# Designing a minibinder against an RNase H domain

This site poses a mixed chemical problem. An exposed loop presents tryptophan, proline and tyrosine rings among acidic side chains, with asparagines on the neighboring helices. A binder has to cover the rings while offering partners to the polar groups it takes out of water.

The target is an RNase H type-1 domain-containing protein, possibly just one domain of it: MKIRIEWYYQLPKGKMTYFMKSEFMLLKEVLLLSDDLEKSGRLKSIEYYDEDDRSWTKKELIKLSKIHETEPQDVRIYVDGGFDKKSKLAGLGIVIYFTQHKKNWRIRRNEQIEYIADNNEAELAAMHLALQMLEEEEVRHQTITFYSDSQVAVNQASGEWPSYEDHYNLWLNKIDELKQKLKLTCEFIQIDRKENKEADQLANQALAGIEISGKKETSS

The starting design is a 63-residue minibinder: MSIEKLDEFLGYLKDDHPDDERVQELYLEFQRTSDDAGKAAIGAKLMDHLRQNFPGFKWRPAQ

All structures and outcomes here are computed predictions, and nothing has been measured experimentally.

Residues numbered up to 63 belong to the binder, and those above 150 to the target. The binder covers target W161, P162 and Y164 with F9, Y12 and L13 from helix 1, M47 from helix 3, and F54, F57 and W59 from its C-terminal loop. Each step mutates the baseline, the best design so far, and mutations carry forward only if the variant beats it.

## Step 1: H17L/W59Q

H17L/W59Q alters two loop residues: H17 grazes target Y164 and E165, and W59 rests against P162. The result is a large predicted loss. No reliable binding pose emerges, perhaps because glutamine lacks the broad aromatic face that suits a proline ring, although H17L may contribute.

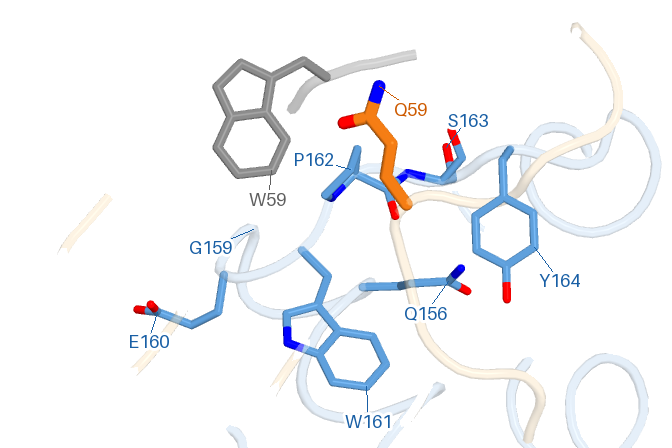
W59Q overlaid on the earlier pose near target W161 and P162, with the old side chain gray, the new one orange and target residues blue. In every panel, a dashed line is a polar contact in that particular model; only those that persist from model to model count as bonds in the text.

## Step 2: M1R/D16T

M1R/D16T replaces M1, at the fringe of target E160, W161 and P162, and helix 1 residue D16, which hydrogen-bonds to Y164. The variant is far inferior by the score, and its placement is uncertain. Threonine's branching may strain the helix, but its effect cannot be separated from arginine's.

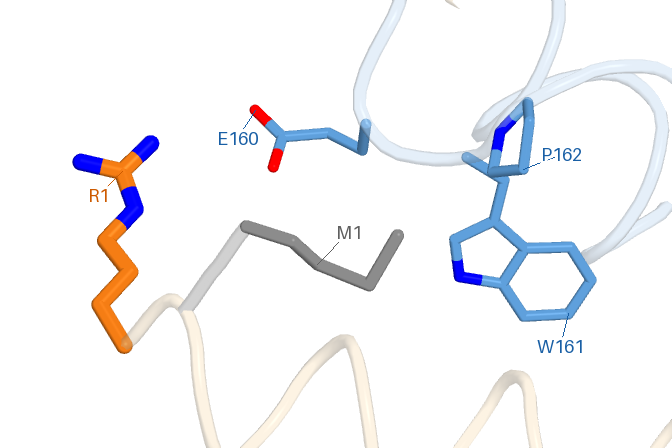
M1R overlaid on the earlier pose, beside target E160, W161 and P162.

## Step 3: F9W/W59V

F9W/W59V enlarges F9, which nestles among target W161, P162 and Y164, and shrinks W59, another partner of P162. The pair underperforms in silico and has no dependable pose. Tryptophan might crowd position 9, or valine might leave the proline poorly covered.

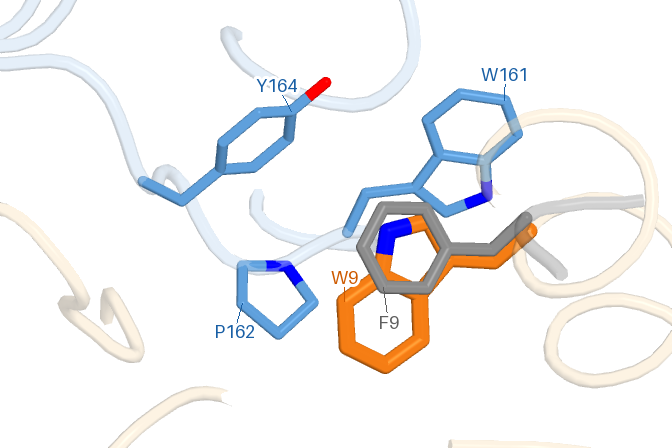
F9W beside target W161, P162 and Y164.

## Step 4: F9Y/Y12W

F9Y/Y12W adds a hydroxyl to F9 within that ring cluster and enlarges Y12, which lies against target V152 and W161. This is expected to reduce affinity sharply. The binder cannot be placed with confidence, suggesting that helix 1 needs particular ring shapes as well as aromatic character.

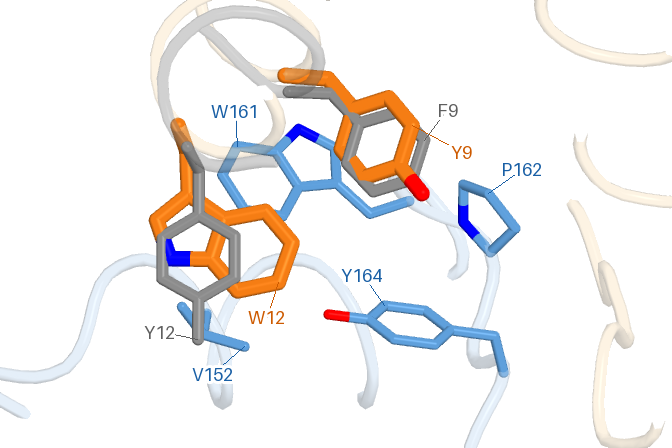
F9Y and Y12W with target V152, W161, P162 and Y164.

## Step 5: H17I/R60V

H17I/R60V puts branched hydrocarbons at two loop positions. H17 skims target Y164 and E165, whereas R60 hydrogen-bonds to S163, N169 and N173, leans on L172 and forms a salt bridge with D176. A large predicted loss follows, with no trustworthy pose. Valine cannot reproduce arginine's polar network, a plausible cause, though H17I is not ruled out.

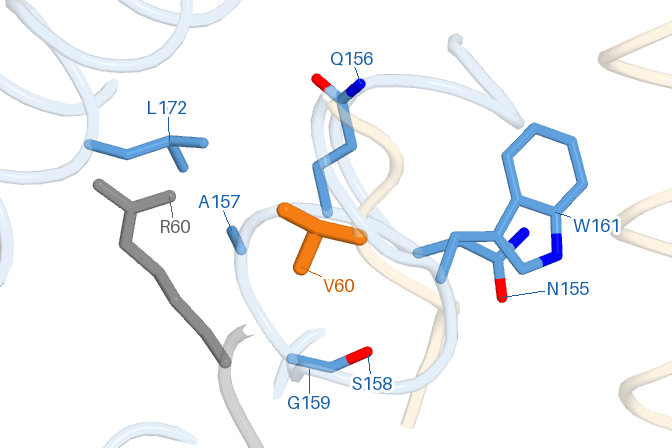
R60V overlaid on the earlier pose, near target Q156, G159 and L172.

## Step 6: E8R/F54Q

E8R/F54Q reverses the charge of E8, a helix 1 residue lightly touching target Q151, N155 and W161, and removes the F54 ring from Y164. The variant underperforms badly in silico. Its contacts are unresolved, so lost nonpolar cover over Y164 is only one possible reason.

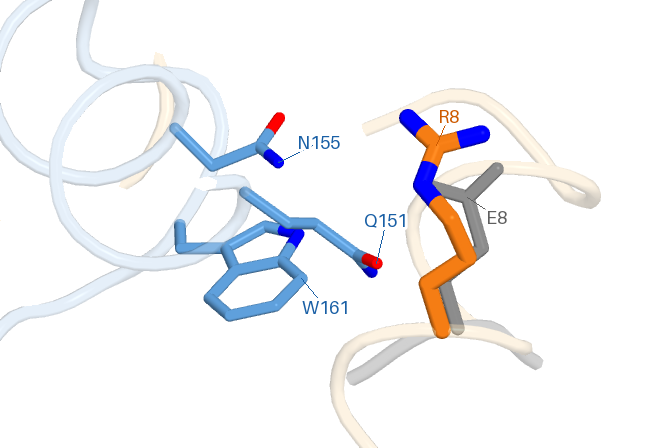
E8R beside target Q151, N155 and W161.

## Step 7: F9I/H17R

F9I/H17R removes two rings near target Y164: the closely fitted F9 and the peripheral H17. By the score, the design is much inferior. No convincing complex is predicted, possibly because isoleucine cannot match phenylalanine's flat face against W161 and P162.

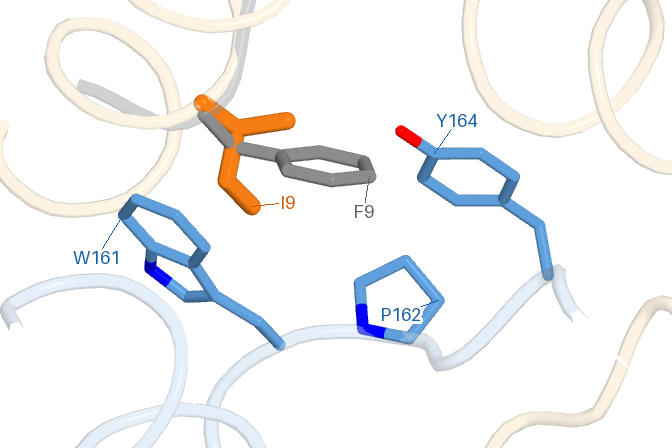
F9I with target W161, P162 and Y164.

## Step 8: F9R/F54L

F9R/F54L exchanges two phenylalanines that both contact target Y164. The predicted loss is large, and the pose is uncertain. Burying a charge at position 9 may be costly, and leucine may cover the tyrosine less well.

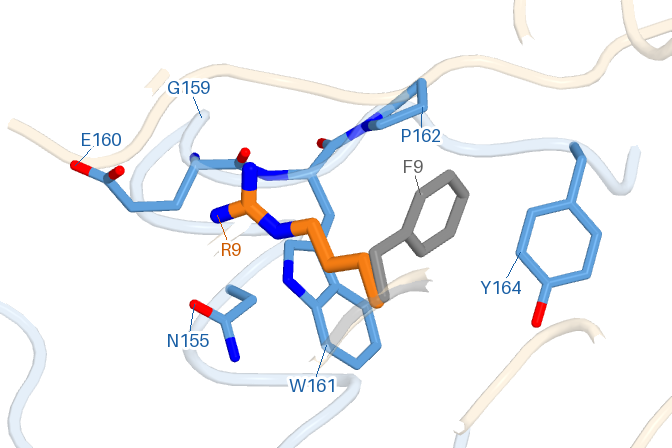
F9R overlaid on the earlier pose, near target E160, W161, P162 and Y164.

## Step 9: E8F/D16G

E8F/D16G changes helix 1 at E8, on the edge of target W161, and at D16, the hydrogen-bond partner of Y164. Affinity is expected to fall. There is no reliable pose to inspect, but glycine's flexibility could fray the helix. The starting design remains the baseline.

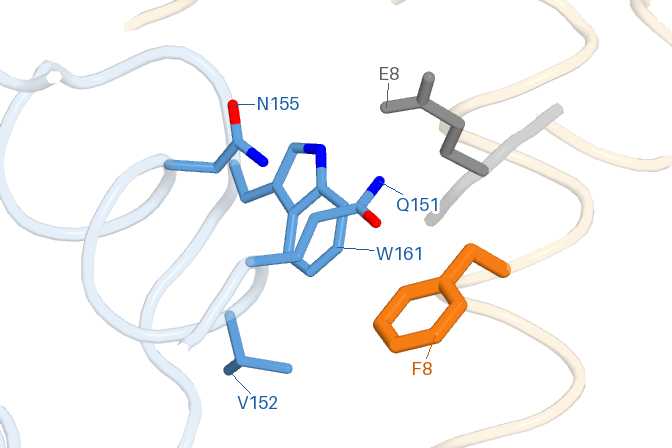
E8F near target Q151, V152, N155 and W161.

## Step 10: E8Q/P61G

E8Q/P61G neutralizes the marginal E8 and replaces loop residue P61, which just reaches target G159. The variant outperforms the baseline in silico, and both mutations carry forward.

G61 makes a backbone-to-backbone hydrogen bond with G159, W59 also bonds to the G159 backbone, and M1 settles against W161. Q8 only brushes Q151 and W161. Glycine has the amide hydrogen and flexibility that proline lacks, which probably lets the loop fit closely, although neither mutation is tested alone.

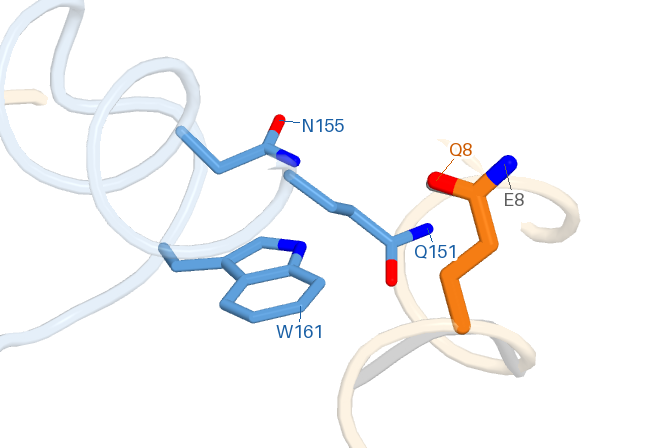
E8Q beside target Q151, N155 and W161.

## Step 11: G56L/G61N

G56L/G61N gives side chains to two loop glycines whose backbones bond to target N169 and G159, respectively. The outcome is a steep predicted loss. Neither new residue holds a stable contact, and the links from M1 to W161, W59 to G159 and R60 to S163 disappear. The loop may need a shape or a closeness that glycine best allows.

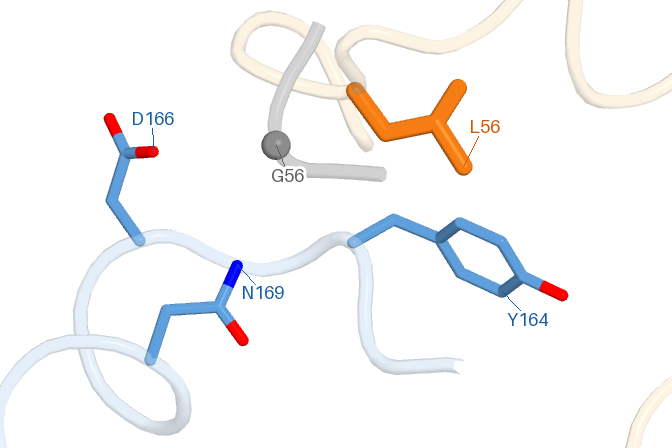
G56L near target Y164, D166 and N169.

## Step 12: M1W/R60E

M1W/R60E enlarges M1, now against target W161, and reverses the charge of R60, the partner of D176. This is expected to reduce affinity greatly.

E60 keeps none of arginine's contacts. W1 lies against P162, Q8 meets W161, and W59 trades its G159 bond for packing with E160 and W161. The new packing apparently cannot offset the lost polar network, and D176 would tend to repel glutamate.

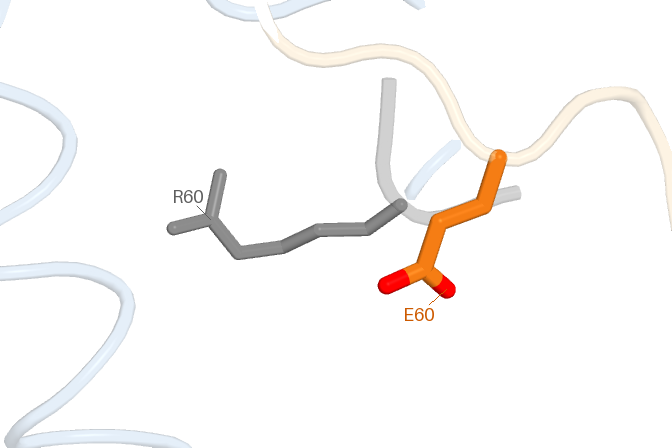
R60E with the old binder overlaid on the new pose and no target residue near enough to draw.

## Step 13: M1I/Q8K

M1I/Q8K alters two neighbors of target W161: M1 rests on it, while Q8 grazes it and Q151. The variant is inferior by the score. I1 leaves W161 and scarcely reaches E160, K8 stays peripheral, and K58 gains a hydrogen bond to N173. Methionine's longer, flexible chain may fit the tryptophan better.

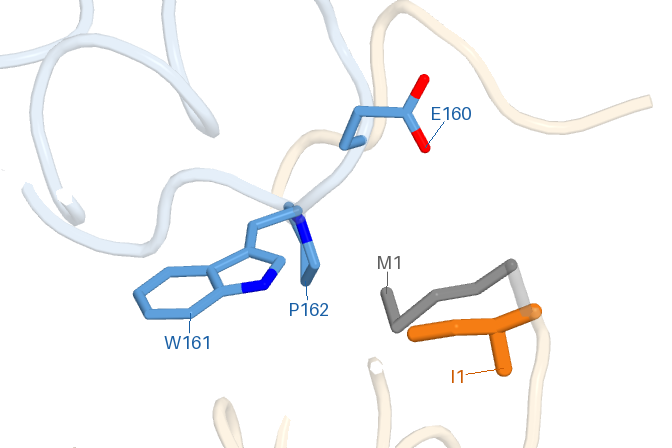
M1I beside target E160, W161 and P162.

## Step 14: K5E/L50M

K5E/L50M changes K5 in helix 1, which hydrogen-bonds to target N155 and lies along E160, and L50 in helix 3, which is in faint contact with P162. A predicted loss results. M50 reaches Y164, but E5 puts a negative charge beside E160, and that repulsion likely outweighs the added packing.

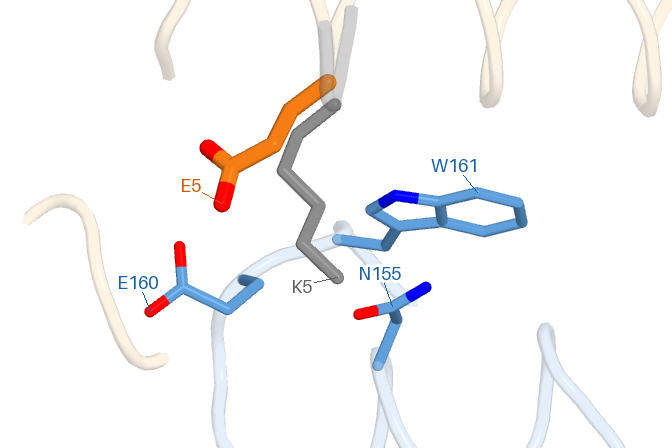
K5E with target N155, E160 and W161.

## Step 15: G11D/D16K

G11D/D16K adds an acid at G11, a helix 1 position with no persistent target contact, and reverses the charge of D16, which bonds to Y164. The variant is far superior by the score and becomes the baseline.

K16 forms a salt bridge with target E165. H17 now hydrogen-bonds to Y164 and K58 to N173, while F9 loses its Y164 contact. Charge complementarity is the likely benefit, and the original D16 bond appears dispensable. D11 has no lasting target contact, though it could help indirectly.

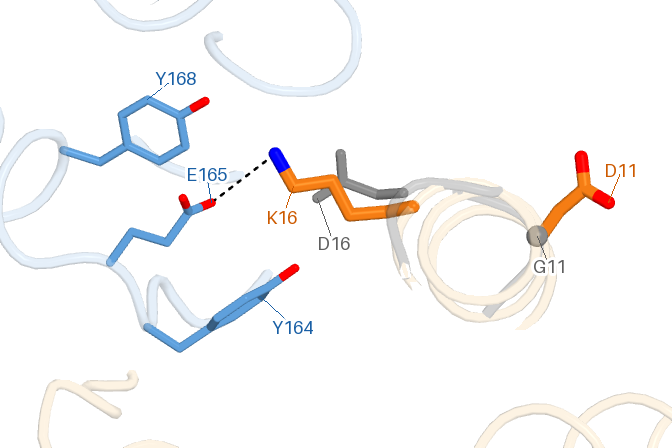
D16K and G11D with target Y164, E165 and Y168.

## Step 16: K58R/A62P

K58R/A62P changes two loop residues. K58 pairs its backbone with that of target S163 and hydrogen-bonds to N173, while A62 has no regular partner. The design underperforms in silico.

R58 keeps the backbone bond but rests against N169 in place of bonding to N173. P62 skims S158 through E160, and Q63 bonds to the S158 backbone. R60 swaps its S163 and N169 bonds for one to the Q156 backbone and approaches the positive K179, while the K16 salt bridge is lost. The mutations seem to shift the loop at the expense of better interactions.

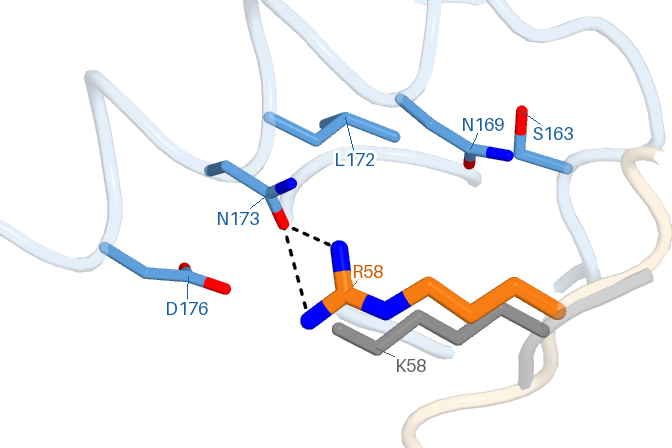
K58R near target S163, N169, L172, N173 and D176.

## The resulting design: E8Q/G11D/D16K/P61G

The best design comes from step 15. Its interface is confidently modelled, and its mutations together are expected to enhance affinity greatly over the start.

Its sequence is: MSIEKLDQFLDYLKDKHPDDERVQELYLEFQRTSDDAGKAAIGAKLMDHLRQNFPGFKWRGAQ

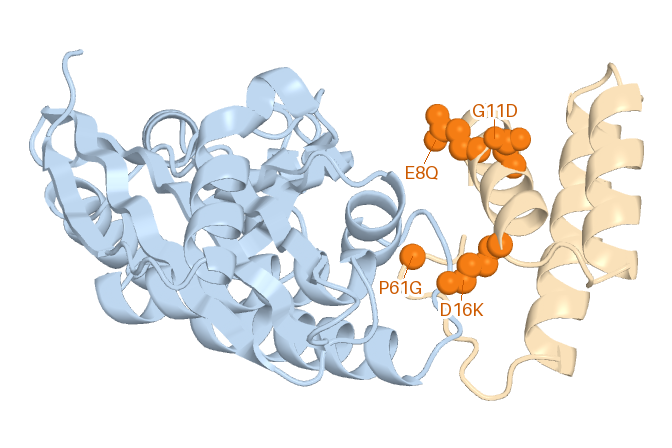
The whole final complex, with the target pale blue, the binder pale orange and side chains that differ from the start as orange spheres.

## What this target wants

Because the mutations come in pairs, preferences at single positions are inferences. The predictions favor closely fitted nonpolar cover over target W161, P162 and Y164, supplied by binder rings F9, Y12, F54, F57 and W59 along with M1, L13 and M47. H17 adds both packing and a hydrogen bond at Y164.

Around this core, they favor positive side chains near the target's acids: K5 beside E160, K16 with E165, and R60 with D176 and its polar neighbors. In the C-terminal loop, they favor glycine at 56 and 61 and lysine at 58, whose backbones bond to target N169, G159 and S163, respectively.

The predictions argue against acids at 5 or 60, threonine or glycine at 16, side chains on the two loop glycines, and reshaping the aromatic core, even with other aromatic residues.